# Reading a nanobody's interface with the spore protease YyaC

## The target and its site

The target is YyaC, a spore protease from Bacillota, and the sequence shown may cover only one domain of it. The binder is a nanobody (VHH) of 118 residues.

Target sequence: MPAFKINHAIPDASDQIRNQIINLLSETVSNRPLLVVCIGTDRSTGDSLGPLAGSRLQTLLPDGDCPVYGTLENPVHAVNLADTLQSIQQLYHNPCIIAIDACLGQLNSVGMISVASGPLRPGAGVNKNLPEIGDLHITGIVNVGGFMEYFVLQNTRLSLVMKMAECIAQTLAETLPVFLPAANRKDTRYKPVRFETNYLR

Starting nanobody: EVQLVESGGGLVQPGGSLRLSCAASDYTLSDFLVGWYRQAPGKGREFVAAINWGGITHYADSVKGRFTISRDNSKNTVYLQMNSLRAEDTAVYYCAALDTTPEVKLYWGQGTQVTVSS

The two are predicted to dock like this:
């Protein structure tokens, strides 16, 4: 299948990413619980794309509407990925998972966001033993591959990674409610609402 | 135009030493990730050593303990000290620099020949 890639910085990047996610989820989500797993840590800038996107997405989504795993405070990474997947399988029957991770790519692809069906293998090309994850995946190409890859990941500009994470998180926050049935319109009689986190700047 | 310029190559006997230099004409290398690659006749290009802006280094297994990469930001130069040279180290050595500020750019030098012969 041809890979969808788009530069995060073009004016309509969010719209194109949104349309791609809608196309893939419409074929995949059905009546399955929908959740997001963001992979990475803040121990290197290039590996922080996932947890940055996860933390931002969690602030943009109403509580309980779409579970988000992998944040800056509670990252999902090589050591705990298998346990995290097991916990998800215990909590949700046949979940539809959107996986998010950083990767390295061709020089002219740096800054691009890719969206594809099927699982990804986490680790941005540096750890080949991690389990596959996701029914679809979003990857950000944060730096060049094939050139000192461990070193490059640690020397990736945080400003680029943050811009890409914001693009991913904003796009998901605008897109996922389309696939969350009555949850985004739930009757509020049963849930206390303390304040509206989604209205922050 | 911005160019990386390698120097210090030459002919040396086995067990000898050479120091390669990599300098940039129009760029300050202090913020770059800089590395050395080499290419022997009839072979693909292989990684040798790299150094980041903070002085953290990485080496190919084949050169660990014999080669040392360093930088001198006051001279805008990255060095590769090659000791205990072997015939298998014969190659053209290329400097490469990766700048990720503000855009990702990768620059290569023209190469300098190192020949180790008995």
């Amino acid at each position: 299948m041809p890979a969808f890639k788009i530069n995060h910085a073009i004016p309509d990047a969010s719209d194109q990413i949104r349309n791609q996610i809608i196309n893939l989820l419409s074929e995949t989500v059905s009546n399955r619980p929908l959740l997001v797993v963001c992979i990475g840590t803040d121990r290197s800038t290039g590996d922080s794309l996932g947890p940055l996107a996860g933390s931002r997405l969690q602030t943009l989504l109403p509580d309980g509407d779409c579970p988000v795993y992998g944040t800056l405070e509670n990252p999902v990474h090589a050591v705990n990925l298998a346990d995290t997947l097991q916990s998800i399988q215990q909590l949700y029957h046949n979940p539809c998972i959107i996986a998010i991770d950083a990767c390295l790519g061709q020089l002219n692809s740096v800054g691009m966001i890719s969206v594809a069906s099927g699982p990804l293998r986490p680790g941005a090309g540096v750890n080949k033993n991690l389990p596959e994850i996701g029914d679809l995946h979003i990857t950000g190409i944060v730096n060049v591959g094939g050139f000192m890859e461990y070193f490059v990941l640690q020397n990736t500009r945080l400003s680029l990674v943050m811009k890409m994470a914001e693009c991913i998180a904003q796009t998901l926050a605008e897109t996922l409610p389309v696939f969350l049935p009555a949850a985004n319109r739930k009757d509020t009689r049963y849930k206390p609402v303390r304040f509206e986190t989604n209205y922050l700047r | 135009e911005v160019q990386l310029v390698e120097s210090g190559g030459g002919l040396v006997q086995p067990g000898g030493s050479l120091r390669l230099s990599c300098a940039a004409s129009d760029y300050t290398l202090s913020d770059f990730l800089v590395g050395w690659y080499r290419q022997a006749p009839g072979k693909g290009r292989e990684f040798v050593a790299a150094i980041n802006w903070g002085g953290i280094t990485h080496y190919a297994d084949s050169v660990k303990g014999r080669f040392t990469i360093s930088r001198d930001n006051s001279k805008n130069t990255v060095y590769l000290q090659m000791n205990s040279l072997r015939a298998e180290d014969t190659a053209v050595y290329y400097c490469a620099a990766l700048d990720t500020t503000p855009e990702v750019k990768l620059y290569w030098g023209q190469g300098t020949q190192v020949t180790v012969s008995s």

The site on YyaC combines helical residues (L107, F151, V152, N155 and L160) with loop residues (V110, V142, N143, V144, G146, F147, M148, E149, T156 and R157). Numbering runs sequentially along each chain and follows no antibody scheme.

Every structure and every change in binding here is a computer prediction, with nothing measured. Each variant is made from the best design so far and compared with it. All mutations are in the nanobody, which starts without a reliable position on the target.

## Across the three CDRs

What happens when CDR3 takes on two tyrosines, through T100Y and V104Y? The variant scores level with the starting design, which stays in place. Tyrosine offers a broad ring for packing and a hydroxyl for hydrogen bonding, but neither design settles on the target, so there are no contacts to compare.

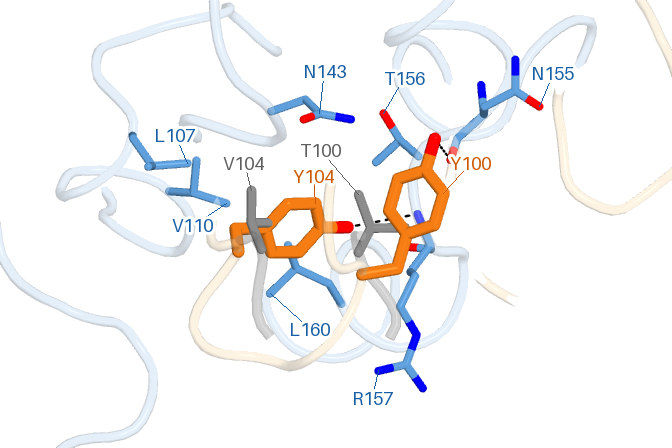
T100Y and V104Y are shown near target residues L107, V110, N143 and R157, with old side chains in gray, new ones in orange and the target's residues in blue. Each close-up shows one of several predicted models, with close polar atoms joined by dashes; the description keeps to bonds found in a majority of the models.

How does L98H, also in CDR3, fare? It is predicted to be harmful and is dropped. A nonpolar leucine gives way to a polar ring, which may mean that this position prefers a hydrocarbon side chain. Without a dependable pose before or after, that is only an inference.

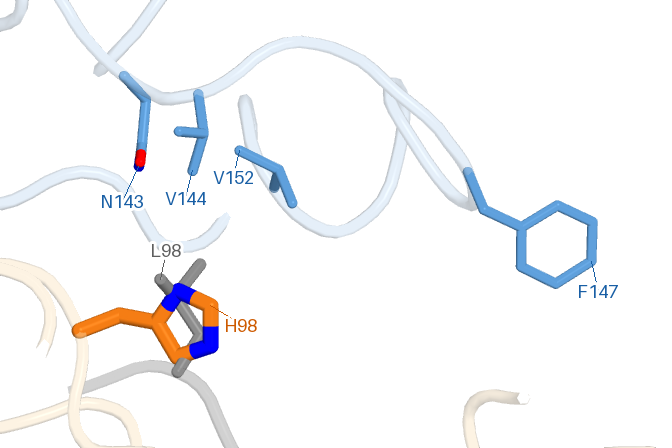
L98H is shown with target residues N143, V144, F147 and V152.

What comes of pairing I51L in CDR2 with L106W in CDR3? The pair scores below the starting design and is set aside. The first mutation moves a branch point, while the second adds a much larger ring system. The binder's placement remains uncertain, and the loss cannot be assigned to either one.

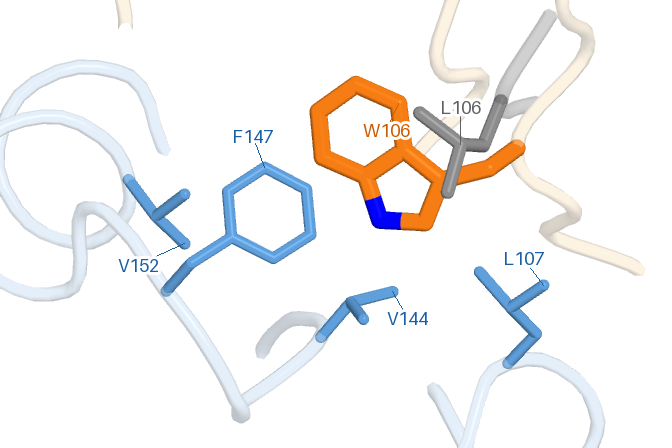
L106W is shown with target residues L107, V144, F147 and V152.

Where do L33Y in CDR1 and W53N in CDR2 leave the design? They are expected to hurt, and neither is kept. One loop gains an aromatic ring as the other trades its ring for a small amide. No trustworthy interface emerges to show which change matters.

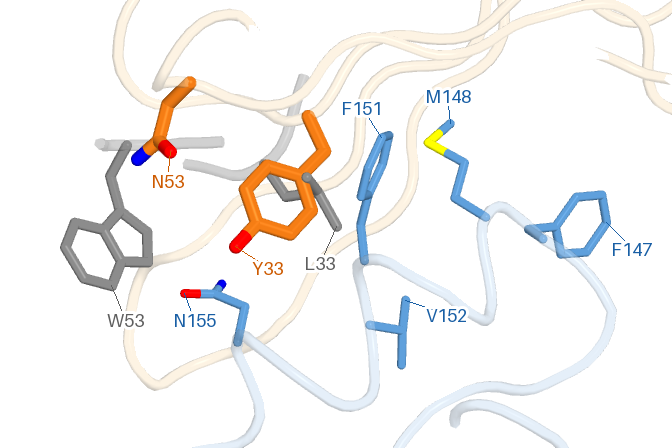
L33Y and W53N are shown with target residues M148, F151, V152 and N155.

What is the effect of N52K in CDR2? This variant is inferior by the score and is discarded. Lysine replaces a short, neutral amide that can both donate and accept hydrogen bonds with a long, positively charged chain. Either length or charge could be the trouble, but there is no settled pose to check.

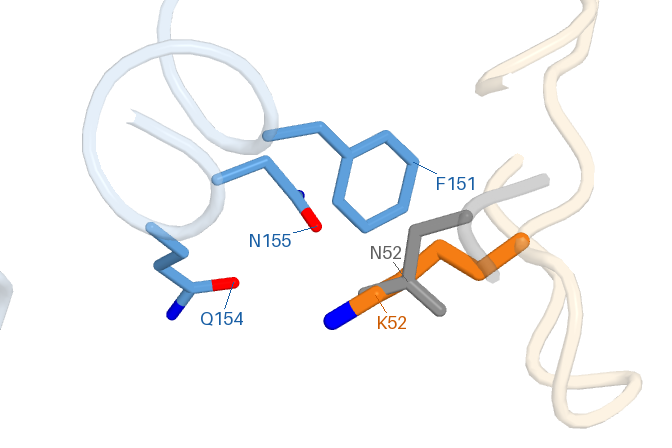
N52K is shown with target residues F151, Q154 and N155.

How do T101D and V104F perform together in CDR3? They are predicted to be harmless but bring no gain, so the starting design stands. Adding a negative charge and an aromatic ring still leaves the binder without a clear placement. A tie for a pair does not show that each mutation is neutral alone.

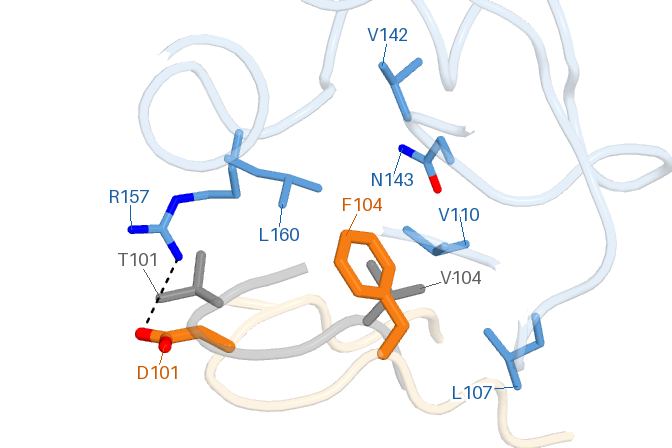
T101D and V104F are shown with target residues L107, V110, R157 and L160.

What does P102L do in the middle of CDR3? It scores about the same as the starting design and is not adopted. Removing proline frees the backbone, and leucine adds nonpolar surface, yet the model still cannot say where the binder sits.

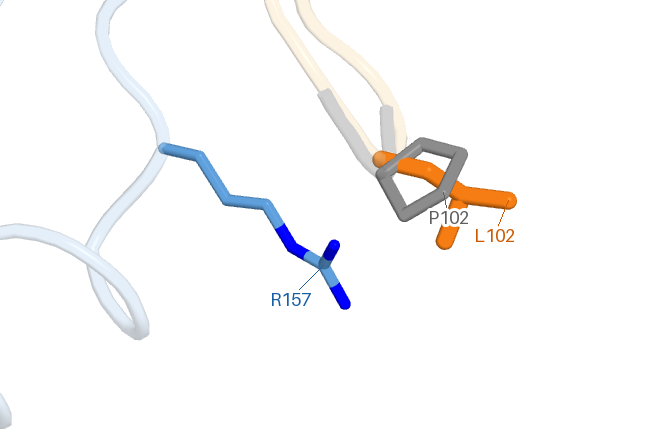
P102L is shown with target residue R157.

What about I56L in CDR2 combined with L106F in CDR3? The pair is expected neither to help nor to hurt, and the starting design remains the best so far. Both positions stay hydrophobic while changing shape, and no reliable contacts appear at either.

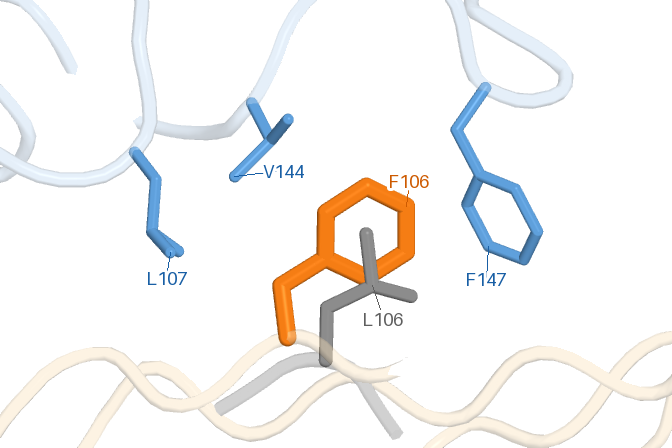
L106F is shown with target residues L107, V144 and F147.

## Around target residues F151 to R157

How does the design respond to I56A in CDR2 and T100Q in CDR3? The variant scores above the starting design, and both mutations are carried forward. The binder now has a credible pose. Its Q100 hydrogen-bonds to target N143 and to the backbone of N155, and it packs against R157. Its A56 only grazes target F151.

Glutamine reaches farther than threonine and ends in an amide, which plausibly suits this polar part of the site. Tyrosine at 100, tried alongside V104Y, gave no such gain. Still, trimming position 56 may also make room near F151, and no variant separates the two effects.

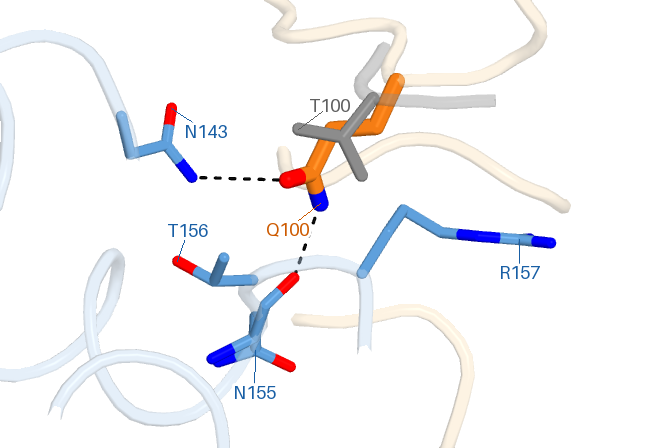
T100Q is shown with target residues N143, N155, T156 and R157.

What follows from L33E in CDR1? It is predicted to be very harmful and is rejected. In the best design so far, the binder's L33 packs against target M148, F151 and V152, all nonpolar. With glutamate there, the pose is no longer reliable. The likely reason is that burying a carboxylate among these side chains strips away its water and offers no charged partner in return.

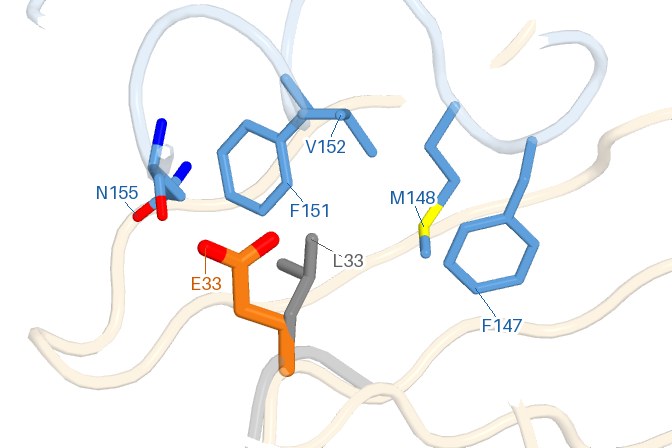
L33E, laid onto the earlier design's pose, is shown with target residues M148, F151, V152 and N155.

## CDR3 beside target L107 and V110

What is the result of making E103G and V104F together in CDR3? The variant is far superior by the score and becomes the best design so far. The binder's V104 packed against target L107 and V110, and F104 keeps that packing while extending it to L160. Position 103 makes no lasting contact as either glutamate or glycine. Elsewhere, the binder's L33 loses touch with target F151 and comes to rest against N155.

The larger ring seems to cover the hydrophobic patch more fully, while glycine may let the loop bend to present it. V104F brought no gain earlier, when it came with T101D in a binder that lacked a settled pose. Its value may depend on its surroundings, and the credit here belongs to the pair.

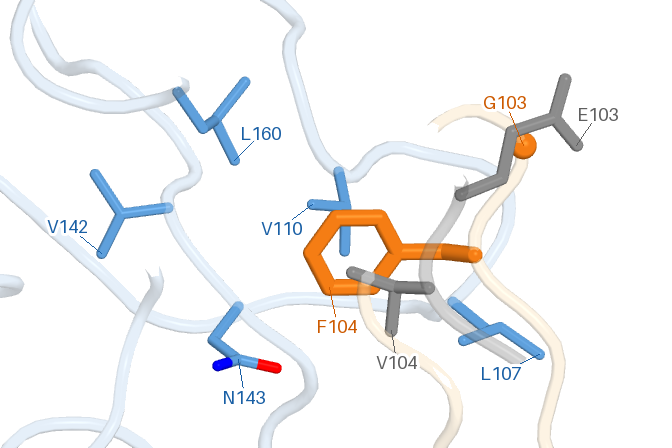
E103G and V104F are shown with target residues L107, V110 and L160.

## CDR1 and its partners in CDR3

How do L33M in CDR1 and T101V in CDR3 compare with that design? They score far below it and are dropped. The binder's L33 had packed on target V152 and N155, while T101 only brushed R157. After the change, the binder has no dependable placement. Methionine is nonpolar but longer and more flexible than leucine, and valine removes threonine's hydroxyl. Either could disturb the fit.

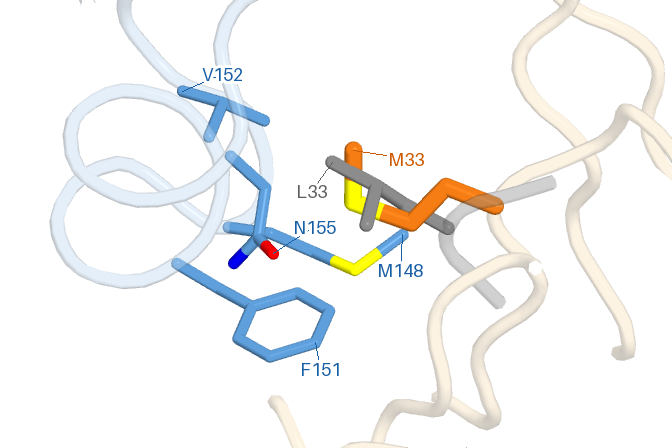
L33M is shown with target residues M148, F151, V152 and N155.

What happens with L33F in CDR1 and L98K in CDR3? These are expected to hurt badly, and the best design so far is unchanged. The binder's L33 lay against target V152 and N155, and its L98 against V144 and F147. The variant loses the pose altogether. Phenylalanine may crowd the first spot, and lysine brings a charge to the nonpolar second one. The earlier loss with L98H fits a preference for a nonpolar residue at 98, though blame here cannot be divided.

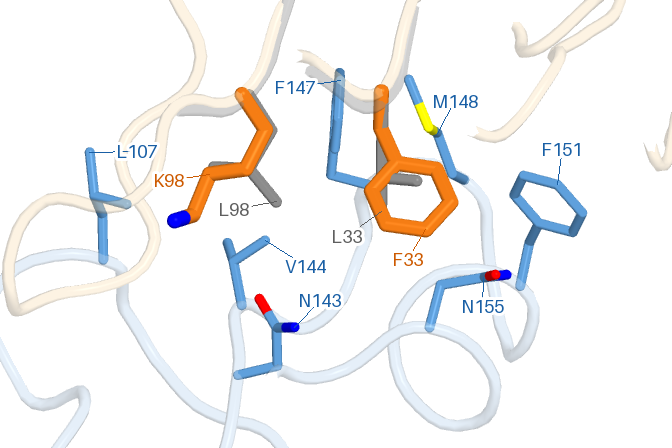
L33F and L98K, laid onto the earlier design's pose, are shown with target residues V144, F147, M148 and N155.

What does L29I do in CDR1? It is predicted to be helpful and is carried forward. Neither leucine nor isoleucine holds a steady contact with the target, so the contacts do not explain the gain. Branching closer to the backbone might alter how CDR1 packs within the nanobody, but that is a guess.

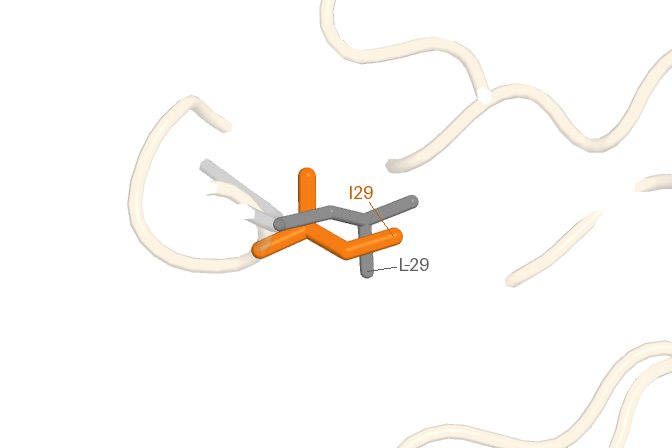
L29I is shown with no target residue close enough to be drawn.

How does L33I in CDR1 fare alongside P102E in CDR3? The pair is inferior by the score and is not kept. The binder's I33 retains leucine's packing on target V152 and N155 and adds F151, while framework Y37 gains packing on M148. Meanwhile, E102 loses the light touch that proline had on target R157, and forms no stable salt bridge despite the opposite charges. Extra contacts do not guarantee a better design. The cost could lie in isoleucine's shape or in the change to CDR3.

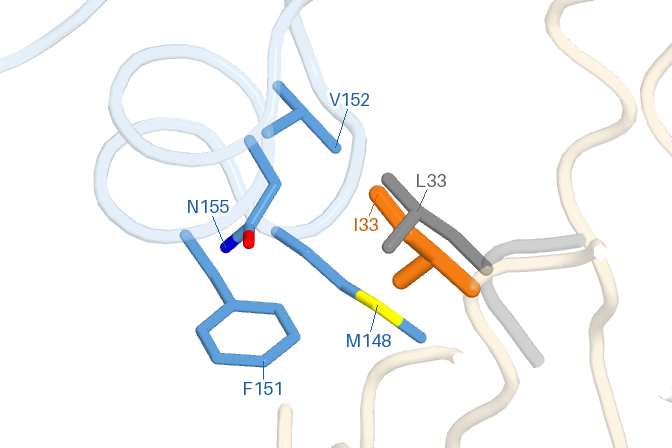
L33I is shown with target residues M148, F151, V152 and N155.

Where does T28S in CDR1 land? It scores on a par with the best design so far, so threonine stays. Neither side chain engages the target consistently, and serine keeps the hydroxyl while shedding only a methyl group, which fits the lack of an effect.

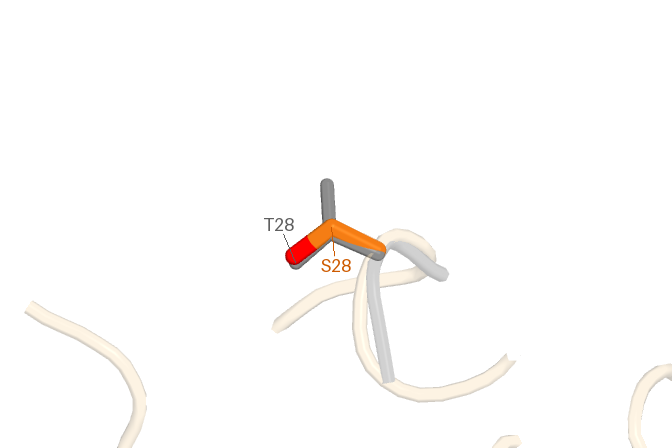
T28S is shown with no target residue near enough to appear.

## The middle of CDR3

What comes of P102A together with F104V? The variant scores below the best design so far and is set aside. The binder's A102 skims target R157 much as proline did. V104 still packs on target L107 and V110 but no longer reaches L160. The backbones of the binder's Q100 and T101 gain hydrogen bonds to R157, yet these do not make up the difference. The result is consistent with the ring at 104 mattering, although losing proline's rigidity may contribute too.

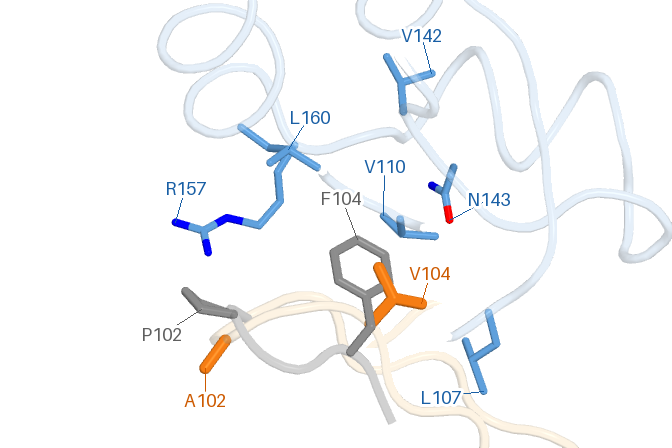
P102A and F104V are shown with target residues L107, V110, R157 and L160.

And how does F104E do on its own? It is expected to hurt severely and is rejected. Glutamate still lies against target L107 and V110 but loses L160. The binder's L33 picks up target F151, and its Y37 picks up M148, without rescuing the score. Because this is the only mutation, the loss traces to position 104. Most likely the patch is both less well covered and poorly matched to a negative charge.

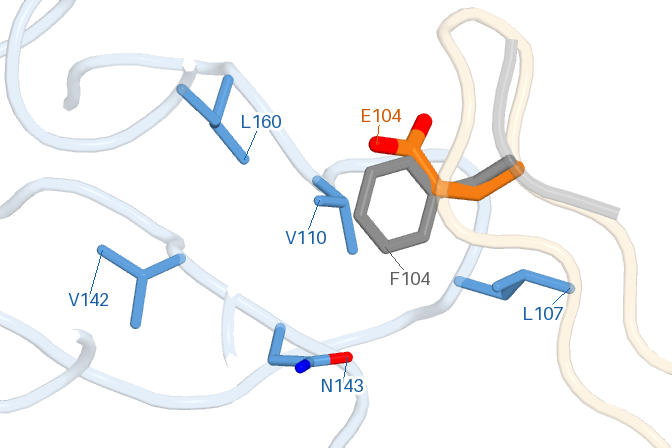
F104E is shown with target residues L107, V110 and L160.

## The whole interface

The best design overall carries L29I, I56A, T100Q, E103G and V104F. It scores far above the starting nanobody, and its predicted interface is moderately confident.

Final nanobody: EVQLVESGGGLVQPGGSLRLSCAASDYTISDFLVGWYRQAPGKGREFVAAINWGGATHYADSVKGRFTISRDNSKNTVYLQMNSLRAEDTAVYYCAALDQTPGFKLYWGQGTQVTVSS

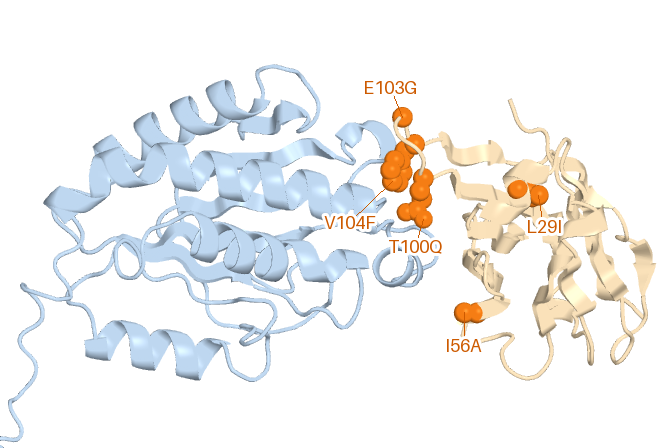
The final complex is shown with the target in pale blue, the binder in pale orange and the side chains that differ from the start as orange spheres.

## What this target wants from a binder

The predictions favor nonpolar cover for target F147, M148 and F151. The binder's Y37, A96, L98, L106 and W108 gather around F147, and Y37 also hydrogen-bonds to the backbone of M148. Its F47 and A50 pack on M148, while A50, N52 and H58 meet F151. Framework residues therefore share the work with the CDRs, although they were never varied.

At binder position 104, the predictions favor a large hydrophobic side chain, with phenylalanine spanning target L107, V110 and L160. At 33 they favor leucine against V152 and N155. Every variant that replaced it scored lower, though only glutamate was tried alone. Leucine is also preferred at 98.

Neutral amides appear to suit the polar edge of the site. The binder's Q100 bonds to target N143 and the N155 backbone, and its N52 bonds to N155, with W53 packing alongside. A56 and G103 each arrived as half of a favorable pair, and isoleucine is favored at 29 for reasons the contacts do not reveal.

The predictions argue against glutamate at 33 or 104, histidine and probably lysine at 98, and lysine at 52. They also caution against judging a design by its added contacts, since several variants gain some and still score lower.